The target is an AraC family transcriptional regulator from Candidatus Woesebacteria, possibly just one domain of it.

Target sequence: MQIIEGLLIVNIPQSVKYFMERENNRFNKEVSLFRKLSFLDLPLFDFAVFGSAPMVAHGLKRSINDLDVIARKSAWEKAKTFGTPEVSRSKFGSVISLMGGAIEVFDQWPPEGKWNIDKLIDEAEIINGLRFVRLEVVAEWKRDSSRRKDLEDITQIENFLRRYRGDQ

Starting binder sequence: MSERIKNILKKFESFKPYVTSPEAKKLYEETKKELEKGNTFKAGDKLKELAKLYEGKPEYKDLKRSMTLLAMEMF

A model of the two together, with the target as the first chain:
């Protein structure tokens, strides 16, 4: 079965076909990451993609090296069938690291007391059938982290939000 | 054949003793053929289909998990 054409699993909508054709014109690392994630069959209402991936989903960043996922309830339980939870590097919550770190599933997001996982997932933006943590939250998280590599990312998000969403 | 695909094939071939139904045998052979051609994305999809045949069968929980993780390696 070919990746782009000849998929016999579904009638492929035109928008999905166009997206697949665009991905063939560049490195497909993020497509590989999202395909890996999809194979876990995590309950869709109980997880959201965080980190820099929401920027990719909005077209603000070209590529990422890994997926950071926040999960609750049955999605967290499903993720535990694939890997063993360990204390996260932040010491707040647990992480299940899969595929050599390419996919990391968290049951909390640092720092303690700042983020509510249920709110992050419930208010996530749905893009191509997946929940992505809102860009406003991603930008706030990156500002709090004070990482030099995040300065360009923060600028891209802020410009997008100002242009398309006002003062949200 | 790349070393990556050789390693994937070794792991994949370990599933053969558990592939007994006609449907499972067909998916197994199709997956093998795609791997030998280097079509790892197609092979991953077919291996996921094969793993789904063991859904809801507690005695095959570890097999289904192993097939799914290997399919993820193909991307």
């Amino acid at each position: 079965m070919q990746i782009i054409e000849g998929l016999l699993i579904v009638n492929i909508p035109q928008s999905v076909k166009y997206f697949m054709e665009r991905e063939n014109n560049r490195f497909n690392k993020e497509v590989s990451l999202f395909r890996k994630l999809s194979f876990l069959d995590l309950p869709l209402f109980d997880f959201a993609v965080f980190g820099s991936a929401p920027m990719v989903a909005h077209g603000l960043k070209r590529s990422i090296n890994d997926l950071d996922v926040i999960a609750r309830k049955s999605a967290w339980e499903k993720a535990k069938t694939f890997g063993t939870p360990e204390v996260s590097r932040s010491k707040f919550g647990s992480v299940i690291s899969l595929m050599g770190g390419a996919i990391e599933v968290f049951d909390q997001w640092p720092p303690e007391g700042k983020w509510n996982i249920d709110k992050l997932i419930d208010e996530a933006e749905i893009i191509n059938g997946l929940r992505f943590v809102r860009l406003e939250v991603v930008a706030e998280w990156k500002r709090d982290s004070s990482r030099r590599k995040d300065l360009e990312d923060i600028t891209q998000i802020e410009n997008f939000l100002r242009r398309y969403r006002g003062d949200q | 054949m790349s070393e990556r695909i050789k390693n994937i094939l070794k792991k994949f071939e370990s599933f053969k003793p558990y592939v007994t139904s006609p449907e499972a045998k067909k998916l197994y052979e199709e997956t093998k053929k795609e791997l030998e051609k280097g079509n790892t994305f197609k092979a991953g999809d077919k291996l996921k289909e094969l793993a789904k045949l063991y859904e809801g069968k507690p005695e095959y929980k570890d097999l289904k998990r192993s097939m799914t993780l290997l399919a993820m390696e193909m991307f």

All structures and binding effects here are computed predictions, and none has been measured experimentally.

## Candidate 1

The starting binder, our first reference, is altered by G to F at position 44 and F to I at position 75. Its predicted grip becomes far looser, with no reliable pose. In the reference, G44 grazes target F39, while F75 lies against target S32, R35 and F39. A ring at 44 may crowd that patch, and branched isoleucine may cover it poorly.

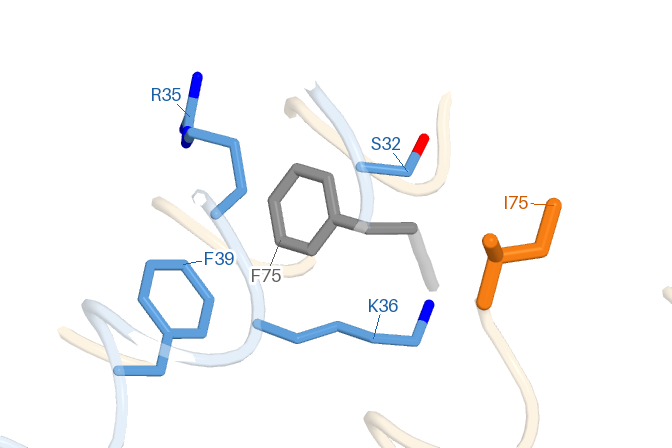
F to I at position 75 near target S32, R35, K36 and F39, overlaid on the reference pose, with the old side chain gray, the new one orange and target residues blue. In every panel, a dashed line is a polar contact in that particular model; the discussion ignores those that don't recur across predictions.

## Candidate 2

Changing K to A at position 37, K to M at position 48 and F to Y at position 75 makes predicted binding much worse. No convincing complex emerges. Binder K37 has no stable contact, but K48 rests on target F39 and forms a salt bridge with target D41. Methionine cannot keep that bridge, which is one possible explanation.

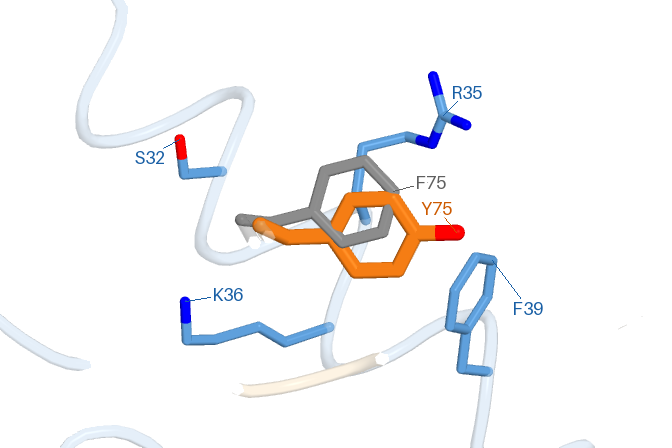
F to Y at position 75 near target S32, R35, K36 and F39, overlaid on the reference pose.

## Candidate 3

Within the binder, K to Q at position 42 and E to L at position 73 sharply decrease predicted affinity, leaving the pose uncertain. The original residues only brush target I3 and M99, respectively. Contacts this light do not explain the drop.

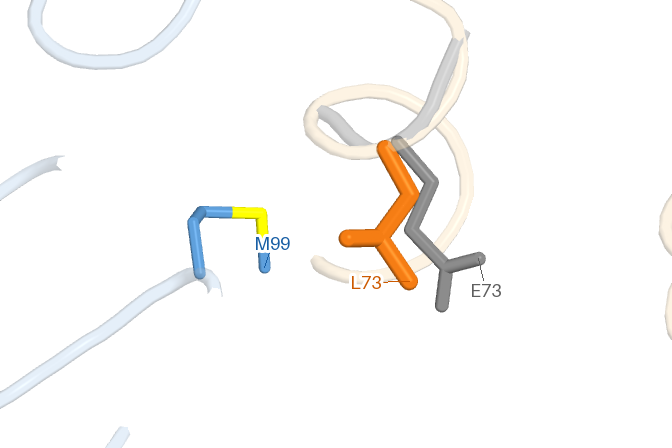
E to L at position 73 near target M99, overlaid on the reference pose.

## Candidate 4

With R to F at position 65 and L to F at position 69, the binder is expected to bind far less readily and has no dependable placement. Both original residues, on helix 4, lean on target F82, and R65 also hydrogen bonds to the backbone of target T81 and F82. Phenylalanine cannot make those bonds, and two rigid rings may fit badly here.

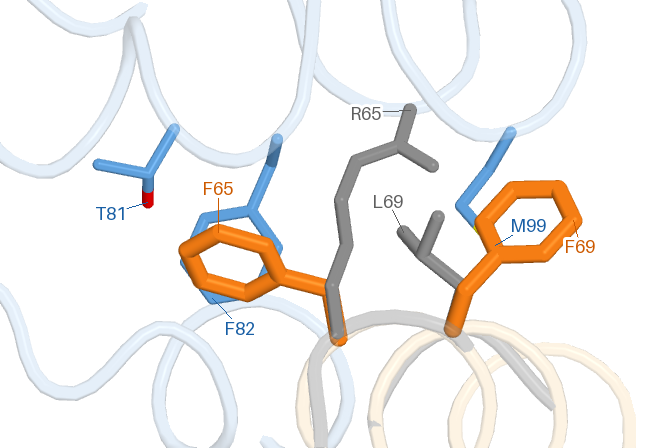
R to F at position 65 and L to F at position 69 near target T81, F82 and M99, overlaid on the reference pose.

## Candidate 5

The binder takes F to M at position 41, L to W at position 69 and E to T at position 73. Its modelled grip weakens greatly, and the pose is unresolved. Binder F41 and E73 scarcely reach the target, whereas L69 sits against target F82. Bulk at 69 is again a suspect, though it is never tested alone.

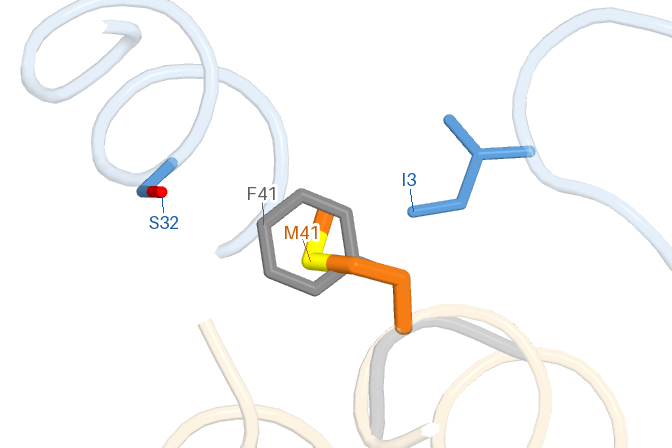
F to M at position 41 near target I3 and S32, overlaid on the reference pose.

## Candidate 6

Changing F to W at position 41, A to S at position 71 and E to A at position 73 gives much worse predicted binding, without a trustworthy pose. Of the three original residues, only A71 makes a firm contact, against target F39. A polar hydroxyl may suit that ring less well than alanine's plain methyl group.

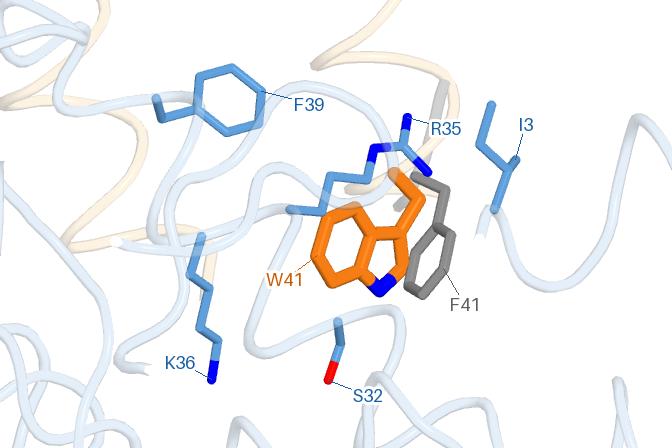
F to W at position 41 near target I3, S32, R35, K36 and F39.

## Candidate 7

Together, K to P at position 42 and E to A at position 49 leave predicted affinity about the same. Binder K42 gives up only a glancing touch on target I3, and position 49 has no lasting contact before or after. That may be why even proline, usually awkward in a helix, is tolerated. The reference stays.

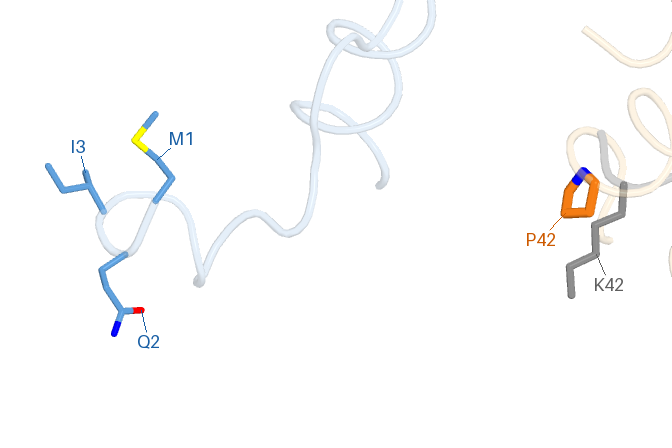
K to P at position 42 near target M1, Q2 and I3.

## Candidate 8

Given K to R at position 46, E to L at position 49 and F to Y at position 75, the binder is predicted to bind roughly as before, and the reference stays. Positions 46 and 49 remain out of steady contact. Y75 preserves the packing on target S32, R35 and F39 and the backbone hydrogen bonds to target S32 and K36. This points suspicion in candidate 2 toward its other changes.

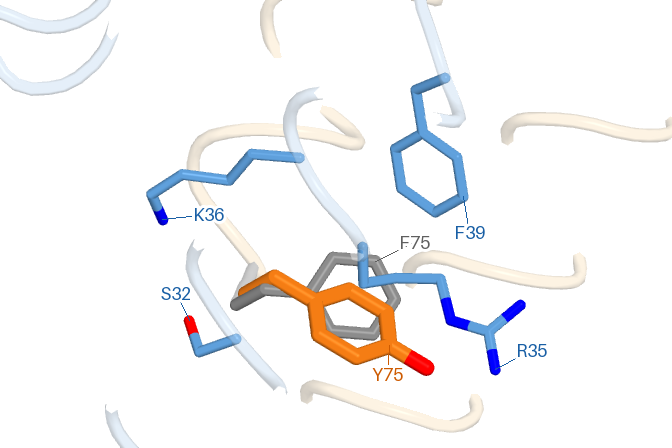
F to Y at position 75 near target S32, R35, K36 and F39.

## Candidate 9

The binder is altered by F to N at position 41 and T to I at position 68. Its predicted grip tightens, and this becomes the reference.

Binder I68 touches target F39 and F82 just as threonine does, but its fully nonpolar side chain plausibly suits those rings better. Position 41 trades a faint contact with target S32 for faint ones with target N25 and R35, polar neighbors that may prefer asparagine. The pose also shifts, and binder F75 gains packing on target K36. Neither change can be credited separately.

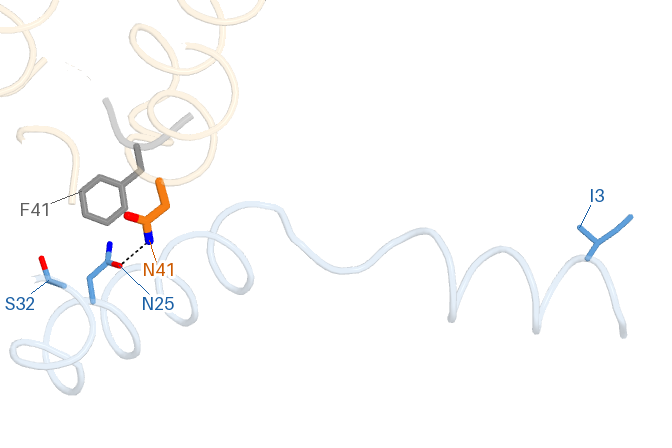
F to N at position 41 near target I3, N25 and S32.

## Candidate 10

Changing K to Y at position 42, R to L at position 65 and F to W at position 75 makes computed binding far worse, with no clear pose. Binder K42 has no regular partner in this reference. Leucine cannot reproduce the hydrogen bond from binder R65 to the backbone of target F82, and tryptophan may be too large for the site beside target R35, K36 and F39.

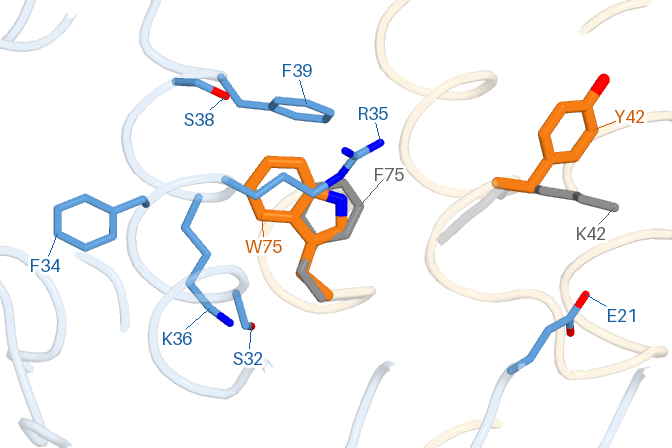
F to W at position 75 and K to Y at position 42 near target E21, S32, R35, K36 and F39, overlaid on the reference pose.

## Candidate 11

In the binder, D to N at position 45, R to H at position 65 and F to N at position 75 greatly reduce predicted affinity. The complex cannot be placed with confidence. N45 lacks the charge for the salt bridge to target R35, H65 has less reach toward target F82, and N75 offers little nonpolar surface to target F39. Any of these could contribute.

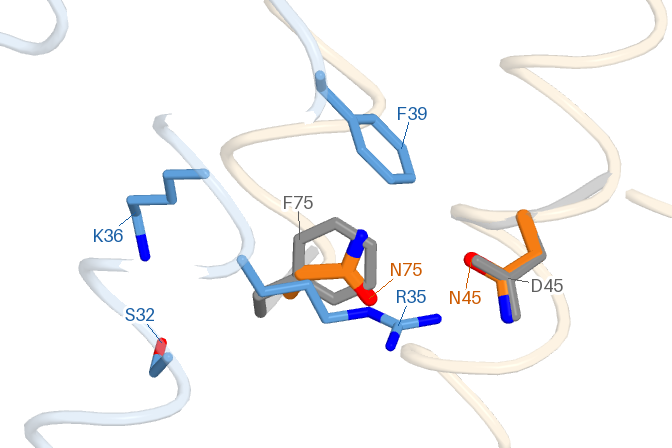
F to N at position 75 and D to N at position 45 near target S32, R35, K36 and F39, overlaid on the reference pose.

## Candidate 12

With N to Q at position 41 and M to V at position 72, the binder is expected to bind much less readily, and its pose is in doubt. Binder N41 makes only light contacts, but M72 nestles among target K36, F39, L40 and M99. Short, branched valine probably cannot fill that space as a long, flexible methionine does.

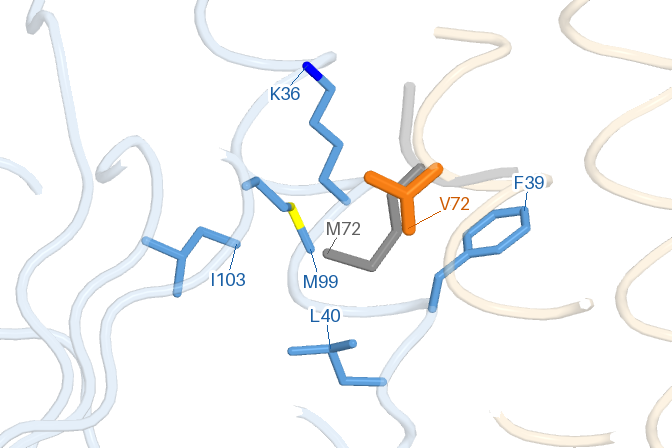
M to V at position 72 near target K36, F39, L40, M99 and I103.

## Candidate 13

The binder takes M to Y at position 72 and F to L at position 75. Its predicted hold loosens greatly, with no credible pose. Both original side chains lie on target K36 and F39. A stiff ring with a hydroxyl may fit poorly where M72 reaches target L40 and M99, though the smaller side chain at 75 could also matter.

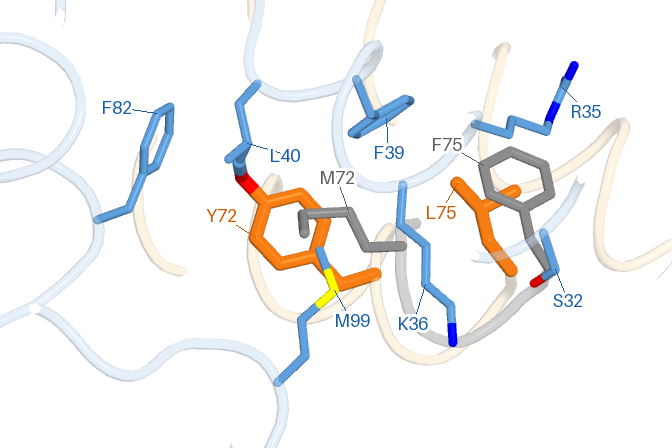
M to Y at position 72 and F to L at position 75 near target K36, F39, L40 and M99, overlaid for comparison of old and new side chains.

## Candidate 14

Changing K to Q at position 48 and E to D at position 73 makes predicted binding far worse. Binder Q48 still rests on target F39 but loses the salt bridge to target D41. The shorter D73 only skims target M99, which E73 packs against in this reference, and binder F75 loses its packing on target K36. The drop may reflect these losses combined.

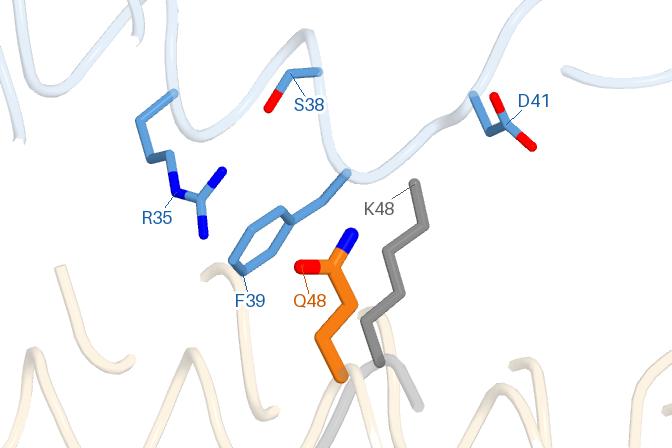
K to Q at position 48 near target R35, S38, F39 and D41.

## Candidate 15

Within the binder, S to T at position 14, K to Y at position 48 and F to L at position 75 greatly increase predicted affinity. This becomes the reference.

Binder Y48 gives up the salt bridge, but packs against both target F39 and D41 and hydrogen bonds to the latter. Binder K52 now supplies a salt bridge to target D41, and binder N41 gains a hydrogen bond to target R35. So position 48 apparently needs no charge when target D41 has other partners.

Binder L75 stops packing on target S32 but keeps its backbone hydrogen bond there and still covers target R35, K36 and F39. That makes tyrosine at 72 the likelier problem in candidate 13. Position 14, on helix 1, has no steady contact either way. Y48 is an appealing explanation for the gain, but nothing isolates it.

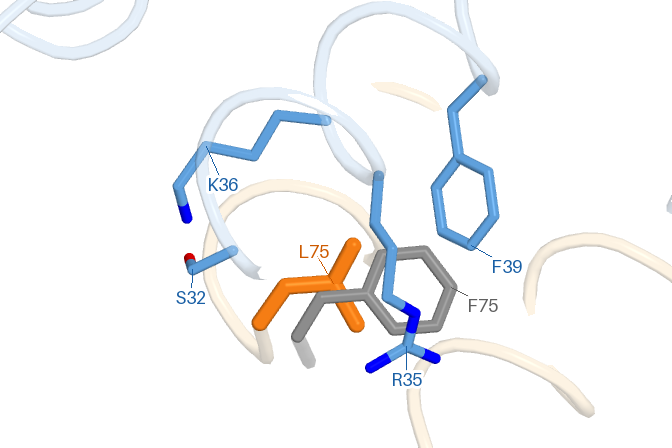
F to L at position 75 near target S32, R35, K36 and F39.

## Candidate 16

With K to H at position 52, R to K at position 65 and L to A at position 75, the binder is predicted to bind far less readily and has no reliable pose. Mostly neutral histidine is a poor substitute in the salt bridge to target D41. Lysine may cover target F82 less well than arginine, and alanine probably leaves a gap beside target R35, K36 and F39.

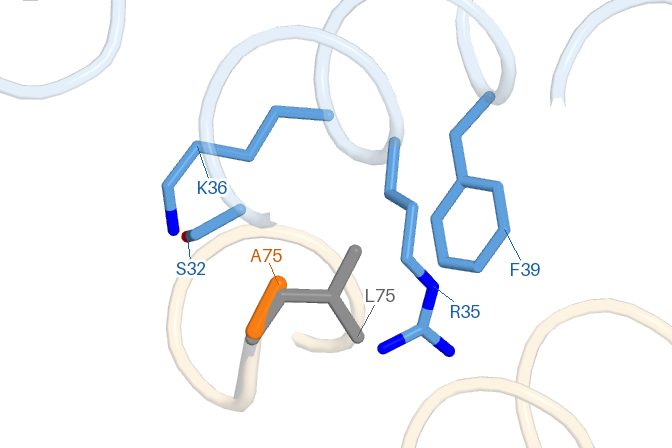
L to A at position 75 near target S32, R35, K36 and F39, overlaid on the reference pose.

## What the target wants

The best design is candidate 15, which also carries the changes from candidate 9. It has a confidently modelled interface and far better predicted binding than the start.

Final binder sequence: MSERIKNILKKFETFKPYVTSPEAKKLYEETKKELEKGNTNKAGDKLYELAKLYEGKPEYKDLKRSMILLAMEML

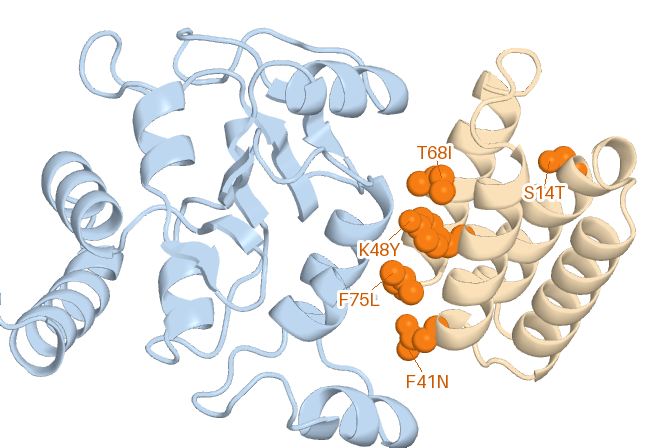
The final complex, with the target pale blue, the binder pale orange and side chains that differ from the start as orange spheres.

The predictions favor nonpolar cover over target F39 and F82, supplied by binder I68, L69, A71, M72 and L75, with R65 also lying on target F82. Position 72 seems to want flexible methionine reaching toward target L40 and M99. Position 75 accommodates leucine, phenylalanine or tyrosine.

On helix 3, they favor polar partners for the target's charges: binder D45 and N41 for target R35, and binder K52 and Y48 for target D41, with the tyrosine ring also covering target F39. Binder K64 remains close to the like charge of target K78, and no candidate tests that position.

The predictions argue against aromatic bulk at binder positions 44, 69 and 72, replacing R65, shrinking 72, putting very small, polar or oversized residues at 75, and removing a salt bridge without a substitute. Every design that changes 73 also fares badly. Since all candidates combine changes, these cautions are inferences about individual positions.